Mutating a nanobody against a bacterial plasmid stabilization system protein

The target is a bacterial plasmid stabilization system protein: MYKIEVTKAFQEDIGRLDRKVARLVLDKAEWIAEHPEAARFPLRHMPEDLRGLHKYRAGDYRMFFWIAHERQHMVLYRVLHRSEAYRQLGL

The starting nanobody, numbered sequentially rather than by an antibody scheme, is: QVQLVESGGGVVQTGDSLMLSCTVSGHIFSALVAGWFRQTPRKQREFVAAIGGSDGSTIYGNSVKGRFTVSRDNAKNMVYLRMNSLKPEDTAVYFCAVGWGLNRDLRRPDNYDYWGQGTQVTVSS

Predicted structure:
């Protein structure tokens, strides 16, 4: 189905989470890959380097990712606490 | 959901070699760390080996270094443990596990998110 890859930034983010949250993020990423219809509308008004970025809720955290439905490919970019996501990305 | 199935266990003699395999389902395997652990009835689960997802880095438990080799095939979603120079002390149920692994002690079982059911390895003298 969809192949999931991660960025270095995502790896750094996930490493700072407690284990329960990190597992939740893993489960949500797998769930999106099994239900790609949940990722239909990218975030609006993003800078050029973040064009096409999607957001998905994982508890108090937000997963940010790109998804190419035509290639069935998904790249996990960041996972941030919702308050940090607002501060860093304006979301 | 990620499921893991180990295979390749069996009964061998001291000095023999054996290779264990672990098949990992799901979409995210290439991003996960994979580890091998072993357990006997009276002991806590012992760390054997781990291999990183992206950089292929490996670490080994002190009792197996130089004898065991962990490897992975991301195209097939598989993890392997090659066990050489087996000793009776290596007799155990062997488990594979996967998790994020980053910035964490990979020798600790509770840092892994998904586990297989285990495969028995018995080394006779």
């Amino acid at each position: 189905m969809y192949k999931i890859e991660v960025t270095k930034a995502f790896q750094e983010d996930i490493g700072r989470l407690d284990r329960k949250v990190a597992r939740l993020v893993l489960d949500k990423a797998e769930w999106i890959a099994e239900h790609p219809e949940a990722a239909r509308f990218p975030l609006r008004h993003m800078p050029e380097d973040l064009r096409g970025l999607h957001k998905y809720r994982a508890g108090d955290y937000r997963m940010f990712f790109w998804i190419a439905h035509e290639r069935q490919h998904m790249v996990l970019y960041r996972v941030l606490h919702r308050s940090e996501a607002y501060r860093q990305l304006g979301l | 959901q990620v499921q893991l199935v180990e295979s390749g266990g069996g009964v061998v003699q001291t000095g023999d070699s054996l290779m264990l395999s672990c098949t990992v389902s799901g979409h995210i395997f290439s991003a996960l760390v994979a580890g091998w652990f072993r357990q006997t009835p009276r002991k806590q689960r012992e760390f054997v080996a781990a291999i990183g997802g992206s950089d292929g880095s490996t670490i080994y438990g002190n009792s197996v270094k130089g004898r065991f080799t962990v490897s992975r095939d991301n195209a097939k979603n598989m993890v392997y443990l090659r066990m050489n120079s087996l000793k009776p002390e290596d007799t155990a149920v062997y488990f594979c596990a996967v998790g994020w692994g980053l910035n964490r002690d990979l020798r600790r079982p509770d840092n892994y998110d998904y586990w297989g059911q285990g495969t028995q390895v018995t080394v006779s003298s």

All structures and effects here are computed rather than measured, with each effect drawn from a comparison of predicted interfaces.

What happens when the binder changes from W to L at position 100, in CDR3? The variant is predicted to bind far more tightly and replaces the starting design as the reference. Tryptophan lies against target F10, I14, A22 and L26. Leucine gives up A22 but adds V6, Q11 and a backbone hydrogen bond to R19, while binder L102 gains target K8 and a backbone bond with Q11. The smaller hydrophobic side chain may let the loop settle better.

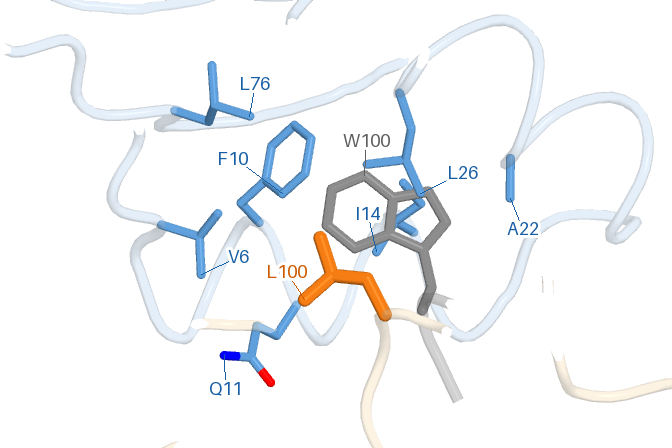
W to L at position 100, with the old side chain gray, the new one orange and target residues, including F10, I14 and L26, blue. Throughout, dashed lines are the polar contacts of just the one model drawn; only those that persist from model to model count as bonds in the text.

How does H to W at position 27, in CDR1, fare? It is predicted to be severely damaging. Histidine nestles among target M1, Y2, I4, E30, A33 and E34 and hydrogen-bonds to the Y2 backbone, while its own backbone bonds to I4 and E30. The tryptophan variant cannot be placed reliably, perhaps because its ring is too bulky.

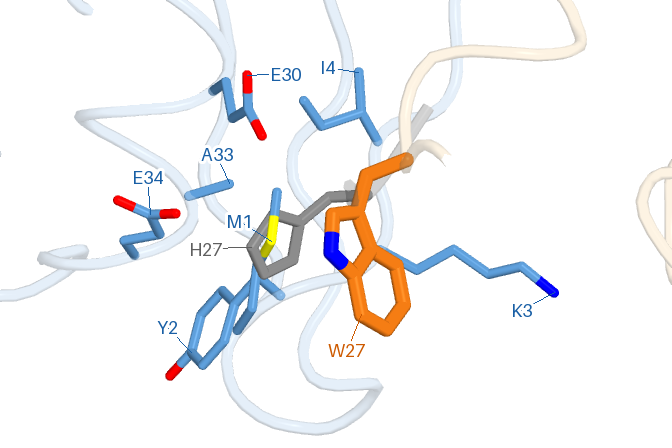
H to W at position 27, beside target Y2, I4 and E30.

What about G to S at position 101 together with L to R at position 102? The pair is predicted to diminish binding. Serine, like glycine, only grazes the target. Arginine trades leucine's contact with target K8 for G15 and loses the backbone bond with Q11, and binder L100 also loses contacts. Repulsion from K8 or a stiffer loop could be responsible, but the mutations cannot be separated.

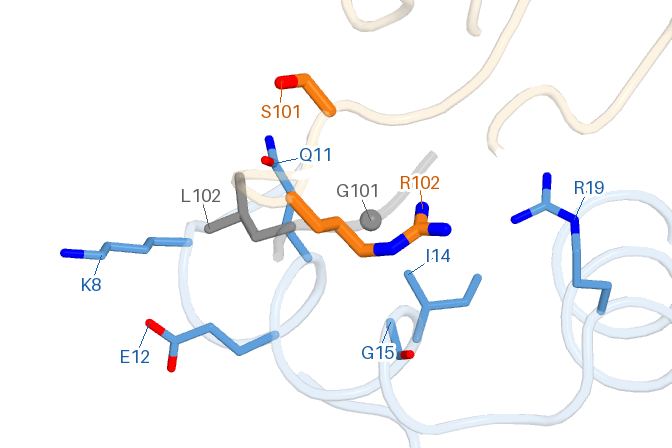
G to S at position 101 and L to R at position 102, near target K8, Q11 and G15.

What follows from D to Y at position 113, in CDR3? This mutation is predicted to be advantageous and joins the reference. Aspartate forms a salt bridge with target R19 and touches L26, whereas tyrosine rests on R19, A22 and L26. Covering this helix face with a ring seems to be worth more than the charge pair.

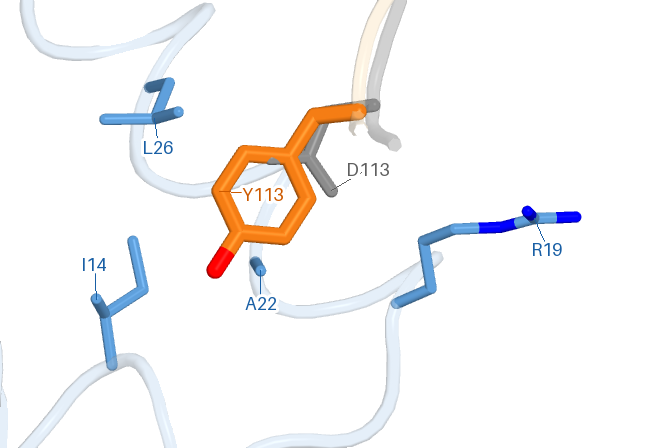
D to Y at position 113, with target R19, A22 and L26.

How does the binder respond to G to R at position 26? It is predicted to bind much more weakly. This CDR1 glycine only brushes target E30, and although arginine would complement that charge, no dependable complex emerges. The loop may need glycine's small size or backbone freedom.

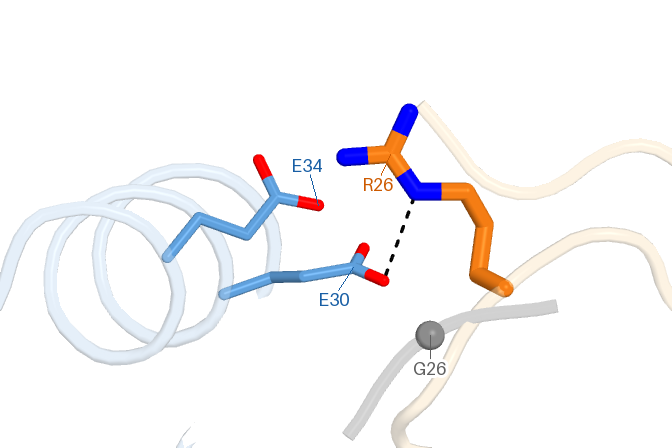
G to R at position 26, near target E30 and E34.

What does H to N at position 27 do? It is predicted to diminish binding. Asparagine keeps the backbone bonds to target I4 and E30 and adds a side-chain bond to E30, but loses M1, E34 and the bond to the Y2 backbone. A smaller polar group apparently replaces the ring only in part.

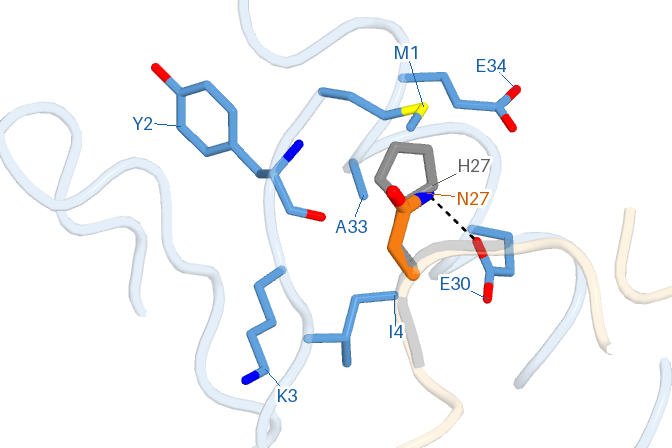
H to N at position 27, among target M1, Y2, E30 and E34.

And H to P at position 27? Much weaker binding is predicted. Proline still meets target M1, I4, E30 and A33, but Y2 and E34 drop away. Like asparagine, it lacks the hydrogen bond to Y2, which suggests that histidine's shape and polarity both matter.

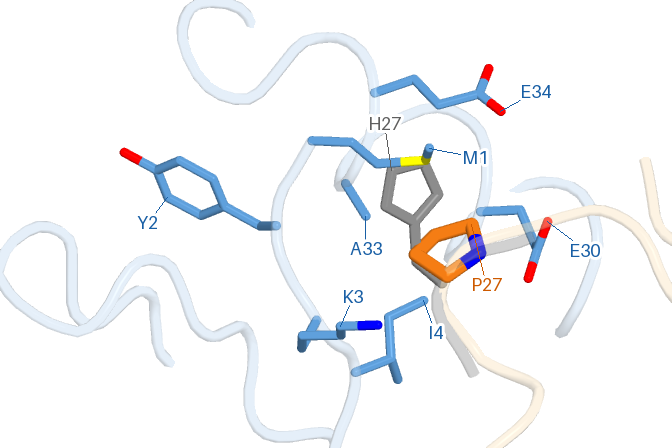
H to P at position 27, with target Y2, I4 and A33.

What is the effect of L to D at position 100? The mutation is predicted to be highly damaging. Leucine in the reference contacts target Q11 and I14, while aspartate keeps only I14, and binder L102 loses target K8 and its bond to Q11. New hydrogen bonds elsewhere do not compensate, plausibly because a charge is costly beside this largely hydrophobic patch.

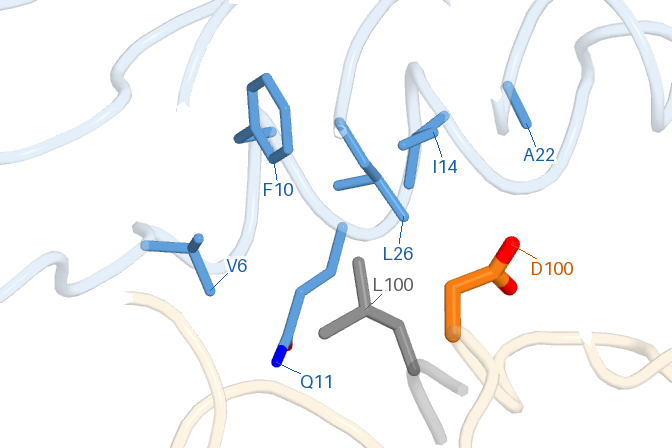
L to D at position 100, facing target F10, Q11 and I14.

How does A to V at position 31, in CDR1, turn out? It is predicted to diminish binding sharply. Both side chains touch target V6, but with valine, binder H27 loses its backbone bond with target I4, and binder L100 and L102 lose interactions with target Q11. The extra bulk may push the binder out of position.

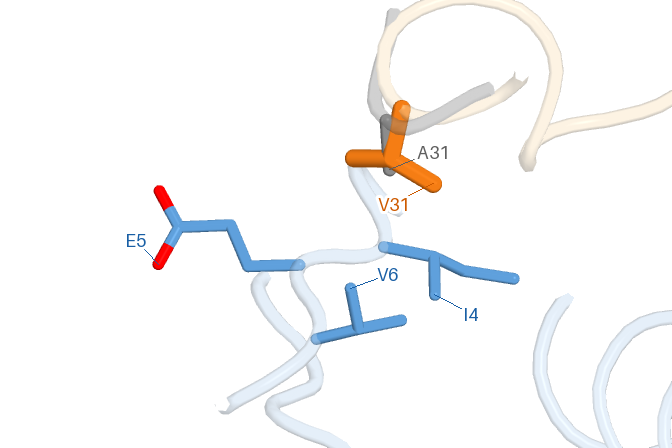
A to V at position 31, next to target I4, E5 and V6.

What comes of combining S to F at position 30 with Y to A at position 113? This variant is predicted to bind far more weakly. In the reference, serine skims target K3 and tyrosine covers R19, A22 and L26. The variant's placement is too uncertain to read contacts from, and either added CDR1 bulk or the missing CDR3 ring could be the cause.

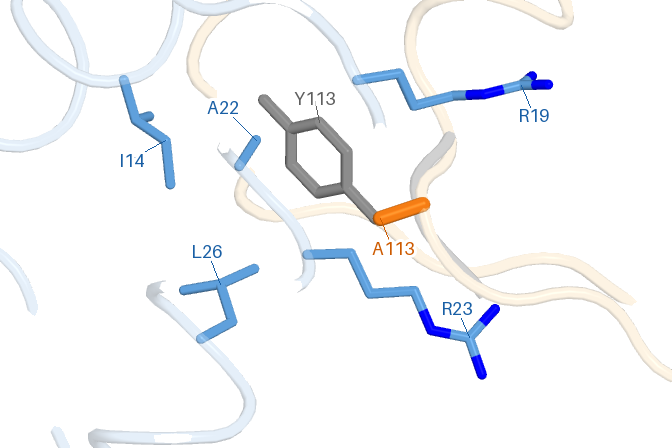
Y to A at position 113, laid onto the earlier design's pose, near target R19, A22 and L26.

What does D to F at position 110, in CDR3, bring? It is predicted to be tolerated, with no clear gain, so the reference stands. Aspartate hardly reaches target R19. Phenylalanine leans on it, but binder Y113 lets go of it, so one contact may simply replace another.

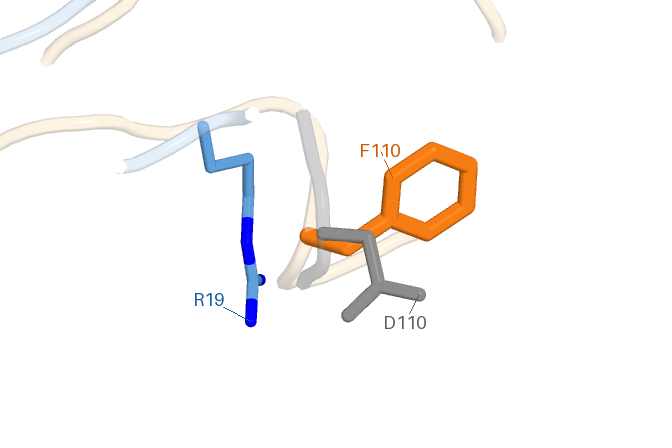
D to F at position 110, beside target R19.

And D to N at position 110? Predicted binding is essentially unchanged, and the reference keeps aspartate. Both residues make only glancing contact with target R19, so the negative charge appears to contribute little.

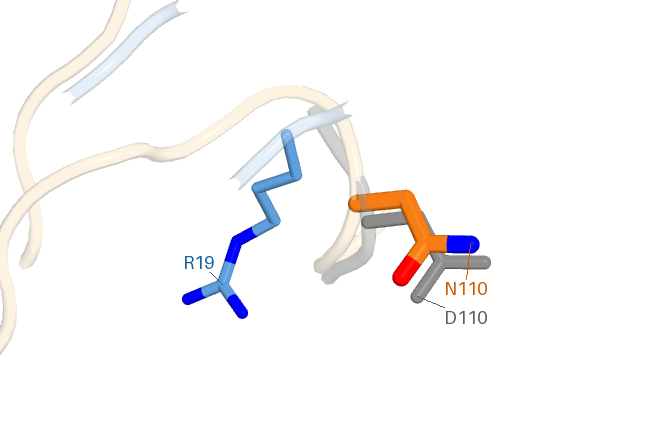
D to N at position 110, beside target R19.

What happens with Y to F at both positions 112 and 113? Together they are predicted to be damaging. Position 112 goes from grazing target R19 to bonding it through the backbone. Position 113 keeps target A22 and L26, leaves R19 and gains a backbone bond to R23. Binder L100 and L102 lose contacts around target K8 and Q11, which may outweigh those gains, though neither mutation can be blamed alone.

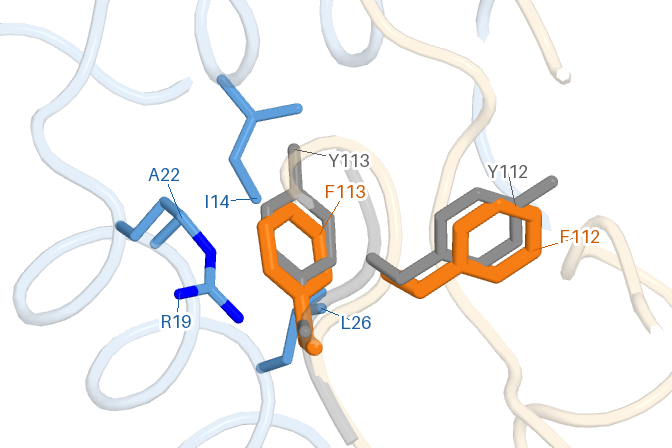
Y to F at positions 112 and 113, with target R19, A22 and L26.

How does I to V at position 28, in CDR1, compare? The variant is predicted to bind much more weakly. Valine retains isoleucine's contact with target I4 and its backbone bond to E30, and even adds packing against E30. The contacts do not explain this loss.

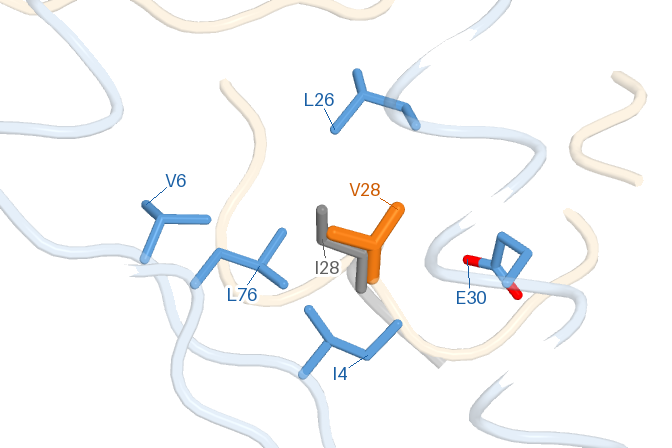
I to V at position 28, near target I4, L26 and E30.

What results from G to D at position 26? It is predicted to be very damaging. Glycine sits at the edge of target E30, and with aspartate the binder finds no convincing placement. Since arginine fares similarly, losing glycine is a likelier cause than charge repulsion alone.

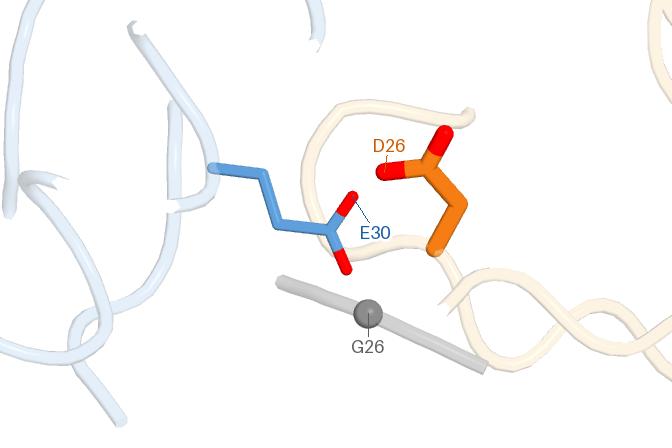
G to D at position 26, near target E30.

What about I to M at position 28 together with N to I at position 111? The pair is predicted to boost binding, and both enter the reference. Methionine keeps target I4 and the backbone bond to E30, and adds packing against L26 and E30. Position 111, previously without steady contact, now brushes target R19, which gains bonds to the backbones of binder D110 and Y112 while losing binder Y113. Methionine's reach, a shift in CDR3 or both may help.

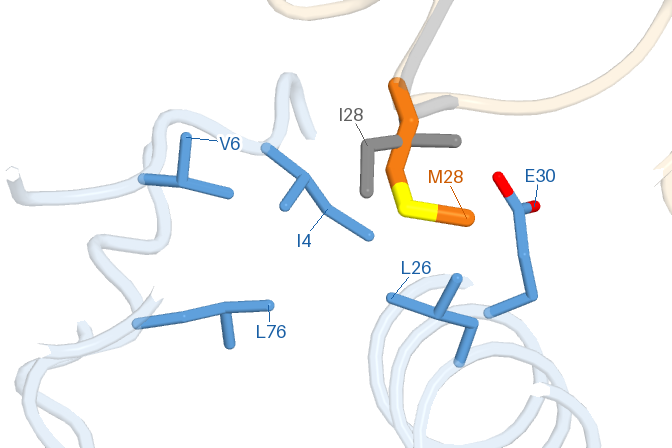
I to M at position 28, with target I4, L26 and E30.

What does L to F at position 102 change? It is predicted to be tolerated without clear benefit and is not carried forward. Phenylalanine preserves leucine's contacts with target K8 and Q11, including the backbone bond, and adds E12. This polar surface seems to have room for a ring but to offer little in return.

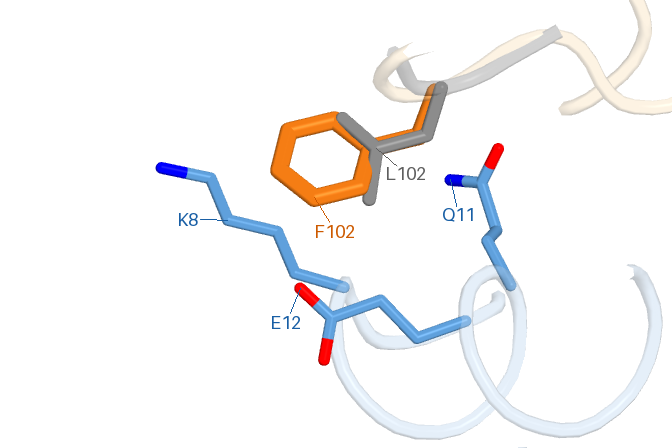
L to F at position 102, along target K8, Q11 and E12.

How does D to Y at position 110 fare? The variant is predicted to bind about as well as the reference, which is retained. Either residue bonds to target R19 through its backbone, which may be why the side chain matters so little.

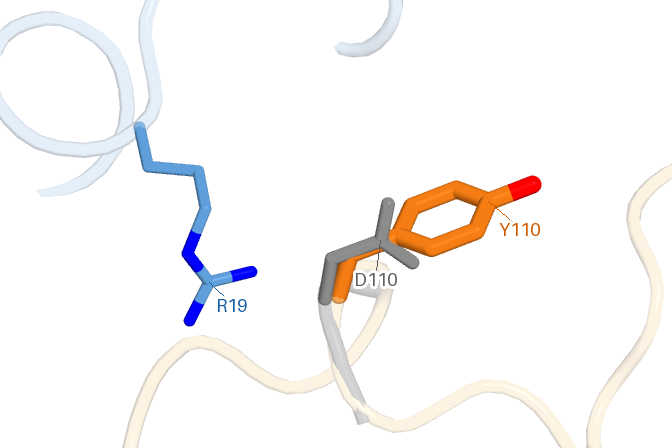
D to Y at position 110, beside target R19.

What is the effect of M to V at position 28? It is predicted to diminish binding. Valine holds target I4 and the backbone bond to E30 but no longer packs against L26 or E30, and CDR3 loses backbone bonds to target Q11 and R19. With binder I111 unchanged, this isolates methionine's advantage over valine, probably one of reach, though not its advantage over isoleucine.

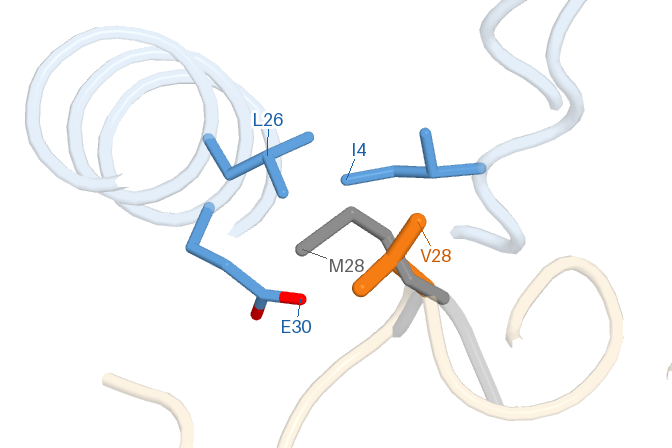
M to V at position 28, near target I4, L26 and E30.

The best design overall carries I to M at position 28, W to L at position 100, N to I at position 111 and D to Y at position 113. It is predicted to bind far more tightly than the start, with a confidently modelled interface. Its sequence is: QVQLVESGGGVVQTGDSLMLSCTVSGHMFSALVAGWFRQTPRKQREFVAAIGGSDGSTIYGNSVKGRFTVSRDNAKNMVYLRMNSLKPEDTAVYFCAVGLGLNRDLRRPDIYYYWGQGTQVTVSS

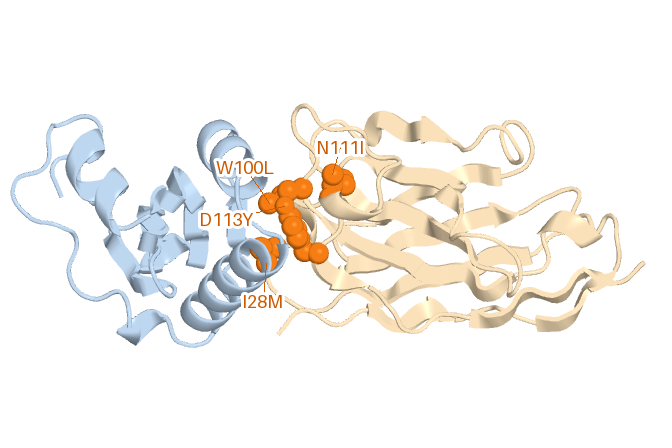
The final complex, with the target pale blue, the binder pale orange and side chains that differ from the start as orange spheres.

The predictions favor a closely fitted CDR1 against target Y2, I4, V6 and E30. That means glycine at binder position 26, histidine at 27, a long hydrophobic side chain such as methionine at 28 and a small one at 31, with the backbone bonds to target I4 and E30 intact.

In CDR3 they favor a medium-sized hydrophobic residue at 100 against target Q11 and I14, leucine or phenylalanine at 102 against target K8 and Q11, and tyrosine at 113 over target A22 and L26. Binder Y114, never varied, adds contacts with target R23, L26 and D27, while position 110 accepts every side chain tried. The changes to avoid are replacing binder G26 or H27, placing valine at 28 or 31, and putting tryptophan or a negative charge at 100.